# Designing a minibinder against a bacterial RNase E/G domain

The target was a bacterial RNase E/G thioredoxin-like domain-containing protein, possibly just one domain of the full chain.

Target sequence: MRPPIEYGTYIPCSFCHGRGMIPSVETLALAFLRKLRSAAIKGKNGKVNGSIPVNVAEYLLNKKRKELLDIEQQHNLRISICGDEMLSPGEDRIVCEKEQQ

Starting binder, 67 residues: HPFLIRILLEIRHFLLEEITKIAFRMQDILAKKGLASDEGLNRVNNTAPRMSNRVEYDVHQMIKALQ

Predicted starting complex, target first:
């Protein structure tokens, strides 16, 4: 079993407060949105498939529809977002497919 | 302090959105200049979450102090 990768230094008590908080659904959704845009910029893709935790996917698809549309239009691609129950908070996947025909 | 808590939550939401808009503009600048390498885009994508987490933490602490 492999331990999670941590930023590698324990710092005196003033840093301890940050360890007990997970990012909000809003923060996770916006972080994923930034990753989607980076993938769109780097590649010439016809389709981008994203997988994120279900609650983050719900937020993204309901509250960030315009932002997703903007990326699709600006980069002439399709974005598909799937909620994945097996993903832990902060985990995500992006799989790019080349445009066909 | 329900009004103050509501205002802090609205500020939190606004700041998270603004951080993301700035990150988008930085991505665009890198792409236009041909500097949208993995390293360049990763710097943007690492900096924005740090700023967002700080906003989340600070707002959380302010609300906690009001309760």
């Amino acid at each position: 079993m492999r331990p999670p990768i941590e930023y590698g230094t324990y710092i005196p008590c003033s840093f301890c407060h940050g360890r007990g908080m997970i990012p909000s659904v809003e923060t996770l959704a916006l972080a994923f949105l930034r990753k989607l845009r980076s993938a769109a910029i780097k590649g010439k893709n016809g389709k981008v498939n994203g997988s994120i935790p279900v609650n983050v996917a719900e937020y993204l698809l309901n509250k960030k529809r315009k932002e997703l549309l903007d990326i699709e239009q600006q980069h002439n691609l399709r974005i598909s977002i799937c909620g994945d129950e097996m993903l832990s908070p902060g985990e995500d996947r992006i799989v790019c497919e080349k445009e066909q025909q | 302090h329900p009004f103050l808590i509501r205002i802090l939550l609205e500020i939190r939401h606004f700041l998270l959105e603004e951080i993301t808009k700035i990150a988008f503009r930085m991505q665009d600048i890198l792409a236009k200049k041909g500097l949208a390498s993995d390293e360049g885009l990763n710097r943007v994508n690492n900096t924005a979450p740090r700023m967002s987490n700080r906003v989340e933490y600070d707002v959380h602490q302010m609300i906690k102090a009001l309760q």

The site centered on a helical stretch of the target carrying L30, L33, I41 and the basic residues R34, R37 and K42, with loop residues Y10, M21 and S24 to one side. Two binder helices lay against it. All structures and binding effects here were computed, and none was measured experimentally.

Each variant was compared with the current lead, the best design up to that point.

## The edges of the interface

L9Q, in binder helix 1, ranked better than the starting design. Neither leucine nor glutamine made steady contact with the target, and binder Y57 lost its packing on target M21, so the contacts did not explain the gain. A polar side chain may simply have suited this position away from the target. This variant became the current lead.

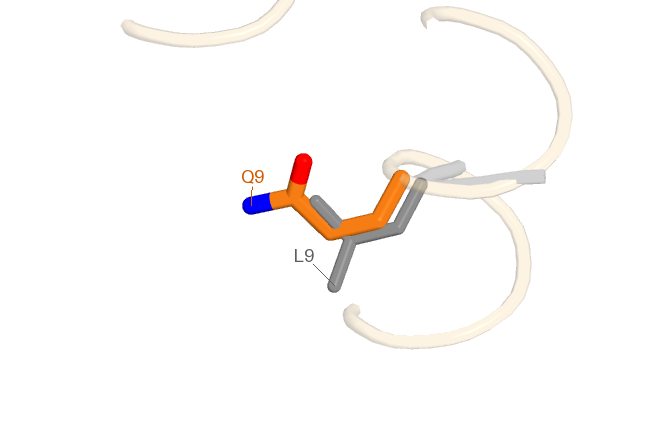
Binder change L9Q, with no target residue near enough to draw; close-ups show the old side chain in gray, the new one in orange and target residues in blue. Dashes in these pictures mark polar contacts in a single prediction; the text follows the consensus of the predictions, so the two can differ.

With Y57F in helix 2, predicted affinity fell sharply. The change removed only a hydroxyl, and neither ring held a steady target contact. The binder shifted its pose, but no lost interaction at position 57 accounted for that. Tyrosine stayed.

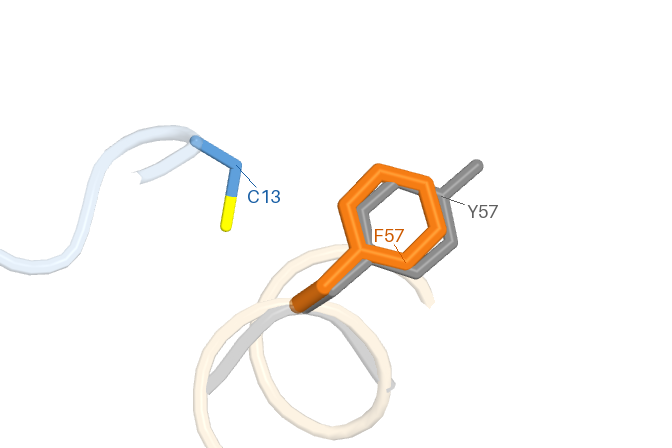
Binder Y57F near target C13, with the old binder superimposed on the new pose.

A31N ranked about level with the current lead. The helix 1 alanine had only grazed target I41, whereas the longer asparagine packed against it. A polar amide is a poor match for isoleucine, which may be why the closer contact brought nothing. It was not adopted.

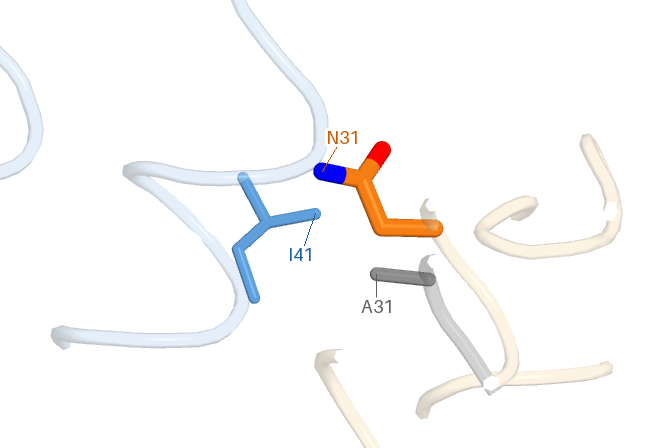
Binder A31N beside target I41.

## Along helix 2

P49I made the binder far more likely to bind, by the model. Proline had brushed target R34; isoleucine lightly touched both A31 and R34 of the target, and binder N45 gained packing on R34.

Proline lacks the backbone NH needed for regular helical hydrogen bonding. Replacing it plausibly steadied helix 2 and seated it better against the target, which may have mattered more than isoleucine's own slight contacts. The current lead now carried L9Q and P49I.

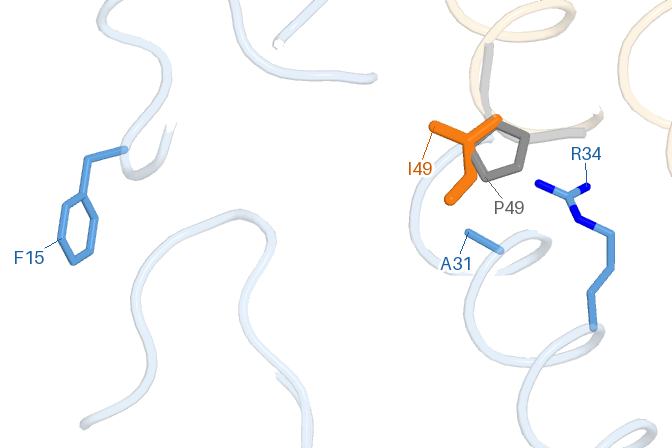
Binder P49I with target F15, A31 and R34.

Y57F, tried on this new background, left predicted affinity about where it was. Tyrosine's faint contact with target R19 disappeared, as did the packing of binder H60 on target M21. The earlier penalty therefore seemed to depend on the background or the pose, rather than on a general need for the hydroxyl. The change was not kept.

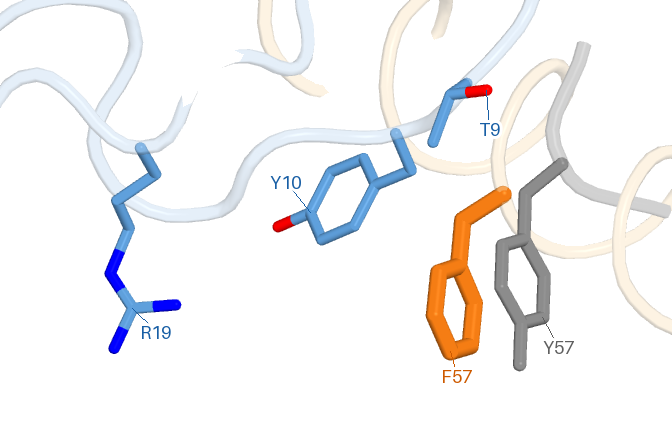
Binder Y57F with target T9, Y10 and R19.

E39K neither outperformed nor underperformed in silico. Although it reversed a charge on the binder, neither side chain engaged the target steadily, leaving no salt bridge to make or break. Glutamate remained.

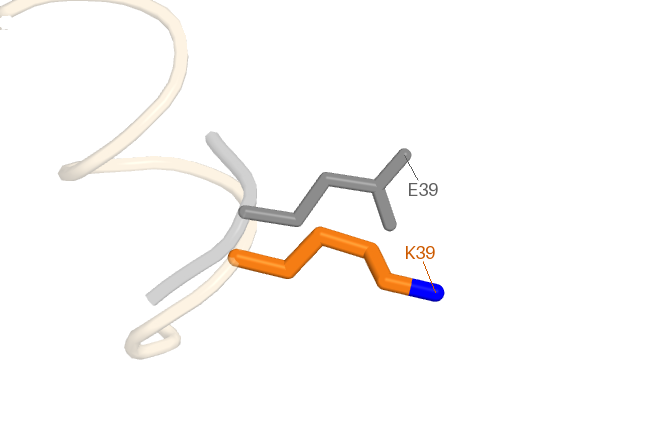
Binder E39K, with no target residue close enough to be shown.

The ranking hardly moved for N53R. The binder's asparagine had packed on target Y10, while arginine packed on target P23 instead. Trading one loop contact for another seemed to be an even exchange, with no salt bridge for the new charge, and the current lead stood.

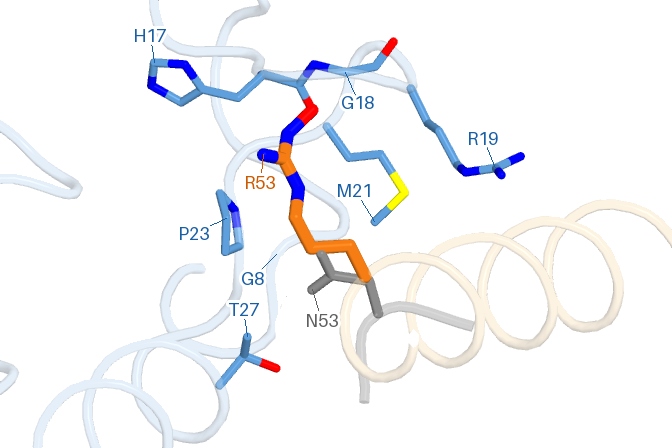
Binder N53R among target G8, H17, G18, R19, M21, P23 and T27.

## The middle of helix 1

E17Q was not expected to enhance or reduce affinity appreciably. The binder's glutamate had formed a salt bridge with target K64; neutral glutamine only skimmed target E26, L30 and K64. That bridge apparently contributed little overall, perhaps because acidic target residues also lay nearby. The change was set aside.

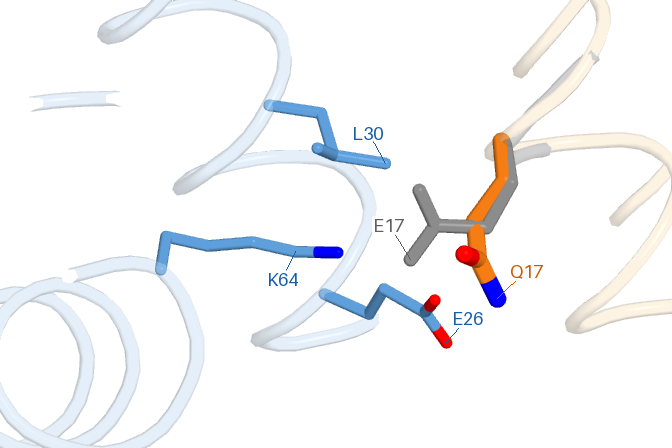
Binder E17Q with target E26, L30 and K64.

I19V also ranked much like the current lead. Both branched hydrophobic side chains made only glancing contact with target R34, so shortening the binder residue by one carbon left the interface essentially as it was. Isoleucine was retained.

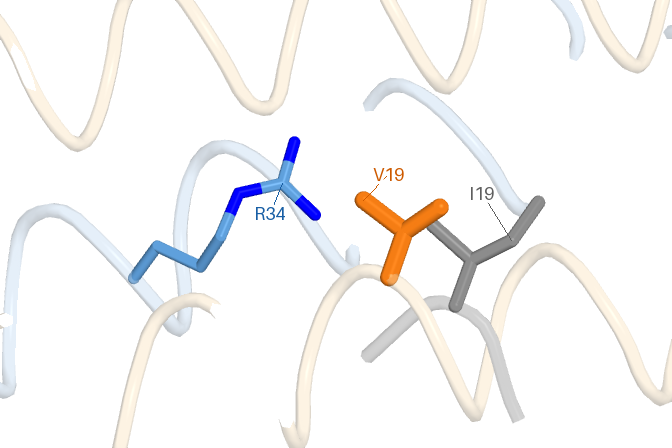
Binder I19V next to target R34.

Predicted affinity held steady with L16M. Leucine had lightly touched target S24, E26, T27 and L30, whereas the more flexible methionine packed on E26. Binder E56 gained packing on target S24, but binder E17 came close to the like-charged target E67. These small shifts gave no net benefit, and the change was dropped.

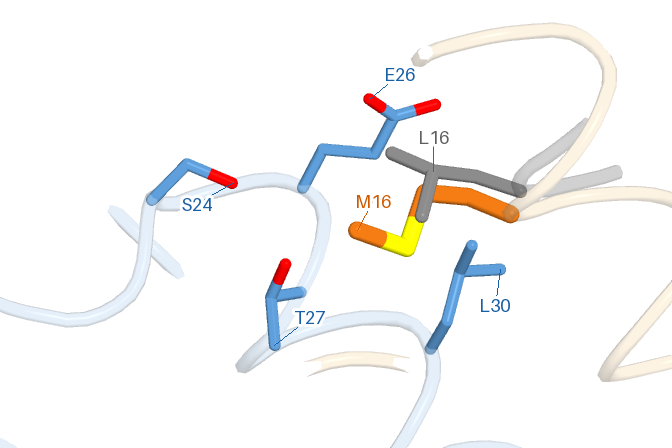
Binder L16M with target S24, E26, T27 and L30.

## Helix 2, from the target loops to K42

Y57M was about as likely to bind as the current lead, by the model. Methionine gave up tyrosine's slight contact with target R19 and found no steady partner. With P49I present, binder position 57 evidently needed neither the hydroxyl nor the ring, though removing them offered no reason to switch.

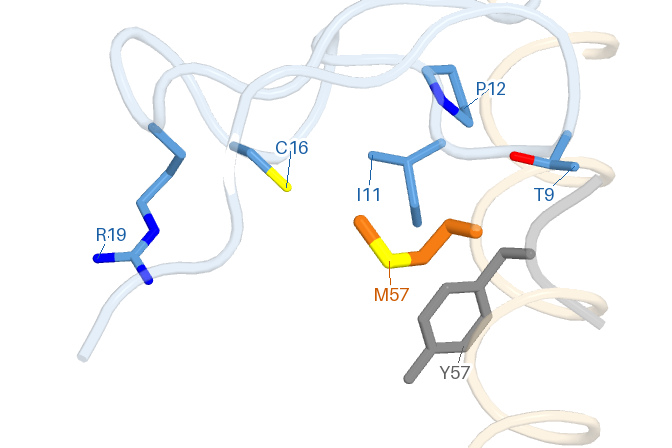
Binder Y57M with target T9, I11, P12, C16 and R19.

R54A made no real difference to the ranking. The binder's arginine had no steady target contact, and neither did alanine, consistent with a dispensable side chain. Binder E17 again approached target E67 without evident cost. The current lead was unchanged.

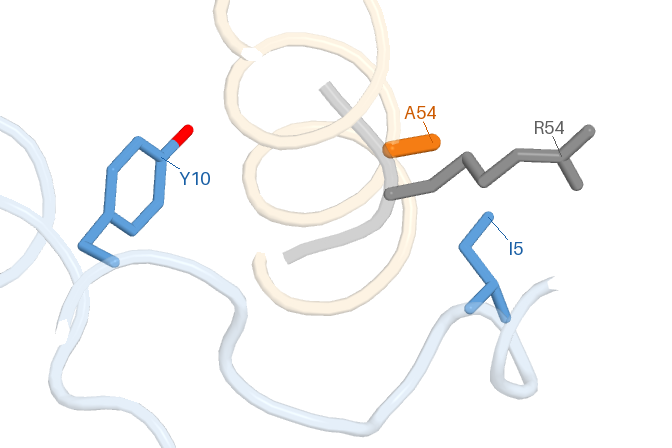
Binder R54A near target I5 and Y10.

A48Y underperformed in silico by a wide margin. Alanine and tyrosine both packed on target R34, so the contacts alone did not explain the loss. Crowding was a reasonable inference: R34 was already surrounded by binder T20, A23, F24 and N45, and a space that suited a methyl group may have accommodated a ring poorly. Alanine stayed.

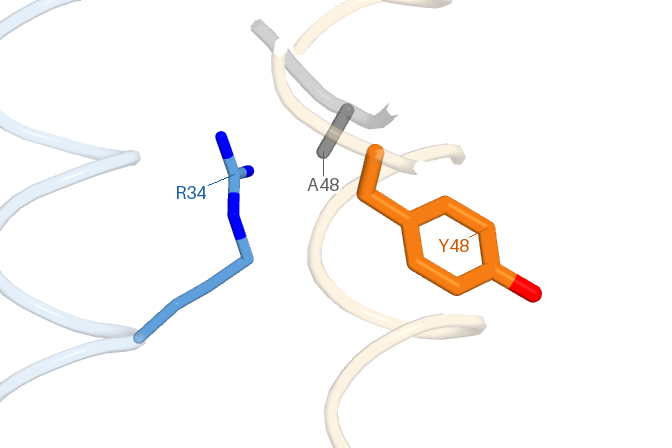
Binder A48Y against target R34.

E56L was expected to reduce affinity. The binder's glutamate had hydrogen-bonded to the backbone and side chain of target S24, and to target T27. Leucine packed on T27 but could make none of those bonds.

The pose shifted, binder R12 lost its salt bridge with target E26, and binder E17 drew near target E67. The carboxylate probably helped hold this end of the interface in register, something hydrophobic packing did not replace. The change was rejected.

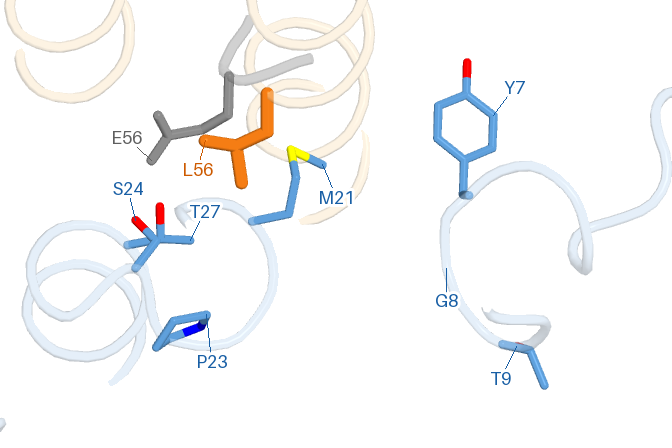
Binder E56L with target Y7, G8, T9, M21, P23, S24 and T27.

For D38Q, predicted affinity was essentially unchanged. The binder's aspartate had formed a salt bridge with target K42, and glutamine packed on that lysine instead; binder E17 also sat near target E67. Ion pairs at an interface edge compete with water, which may explain why this one was replaceable. The change was not carried forward.

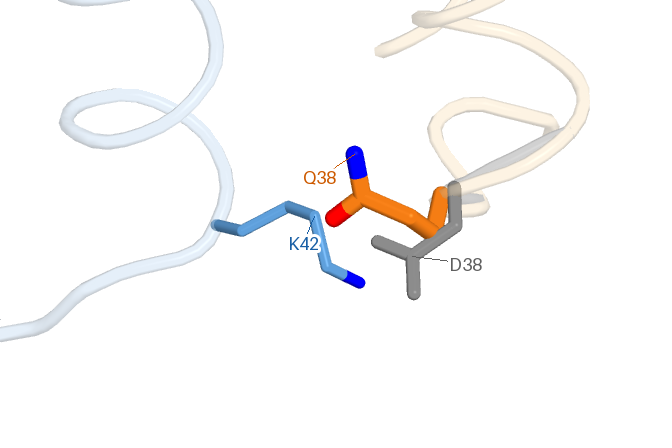
Binder D38Q beside target K42.

## The target's central helix and its neighboring loops

F24L ranked far worse than the current lead. In helix 1, phenylalanine had packed on target L33, R34 and R37, with a backbone hydrogen bond to R37. Leucine still packed on the arginines but lost L33 and that bond. Binder A23 also lost its packing on R34, and binder Q27 its hydrogen bond to R37.

A broad, flat ring can lie against arginine side chains while reaching a hydrophobic neighbor. The smaller leucine apparently could not fill that role, and the surrounding contacts loosened. Phenylalanine was kept.

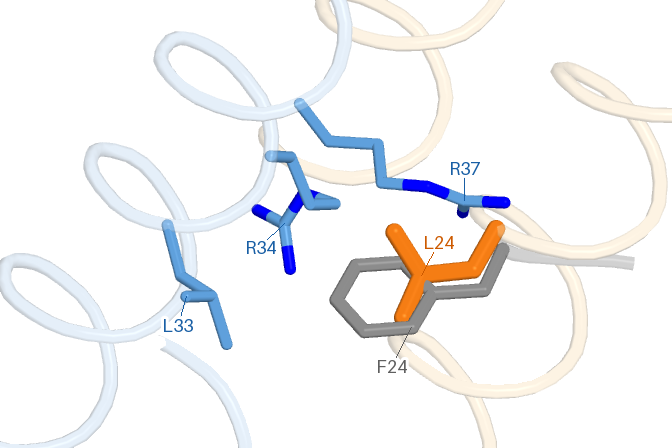
Binder F24L with target L33, R34 and R37.

N53Y performed on a par with the current lead in silico. Tyrosine packed on target P23 and T27 in place of asparagine's contact with target Y10. As with arginine here, a larger binder side chain found different partners without an advantage, suggesting a permissive position. Asparagine remained.

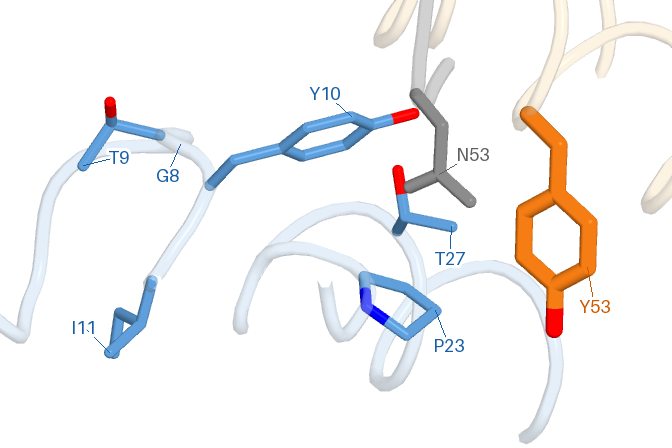
Binder N53Y with target G8, T9, Y10, I11, P23 and T27.

H60W left the binder no more or less likely to bind, by the model. Histidine and tryptophan both packed on target M21. Methionine often pairs well with aromatic rings, but the larger ring gained no new partner, and it was not adopted.

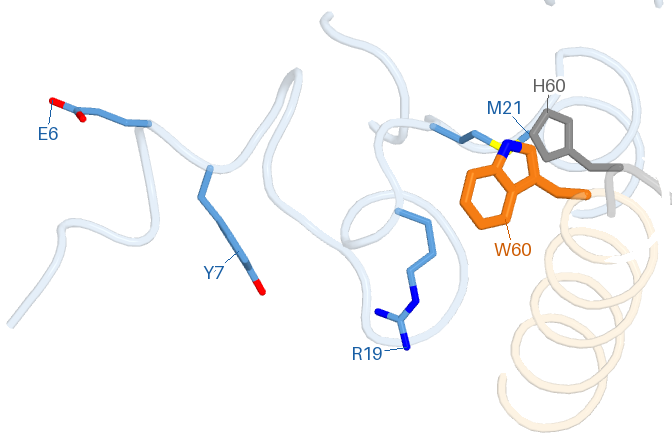
Binder H60W with target E6, Y7, R19 and M21.

## What this target wants from a binder

The best design overall carried L9Q and P49I. It ranked far better than the start, and its interface was predicted with confidence.

Final binder: HPFLIRILQEIRHFLLEEITKIAFRMQDILAKKGLASDEGLNRVNNTAIRMSNRVEYDVHQMIKALQ

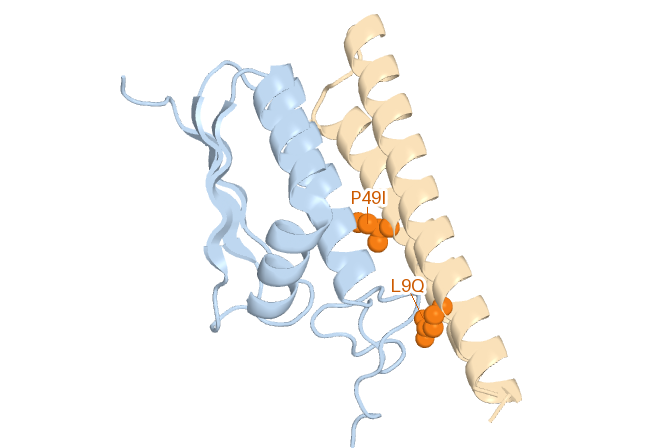
The final complex, with the target in pale blue, the binder in pale orange and side chains that differ from the start as orange spheres.

The predictions favored a close fit around target L33, R34 and R37: an aromatic ring at binder F24 and a small side chain at binder A48. In the modelled complex, binder T20, A23, Q27, D28, L41 and N45 supplied further packing and polar contacts along that target helix, though none was tested by a change.

Toward the loops, the predictions favored a hydrogen-bonding side chain, binder E56, facing target S24 and T27. They also preferred isoleucine to proline at binder position 49, probably for the helix's sake, and glutamine to leucine at position 9, for reasons the contacts left open.

The changes to avoid, by the model, were shrinking F24 to leucine, placing a bulky ring at position 48 and making position 56 hydrophobic. Y57F was costly only while P49 was present. The salt bridges of binder E17 and D38 were each replaceable, and larger side chains at binder positions 31, 53 and 60 brought no predicted gain.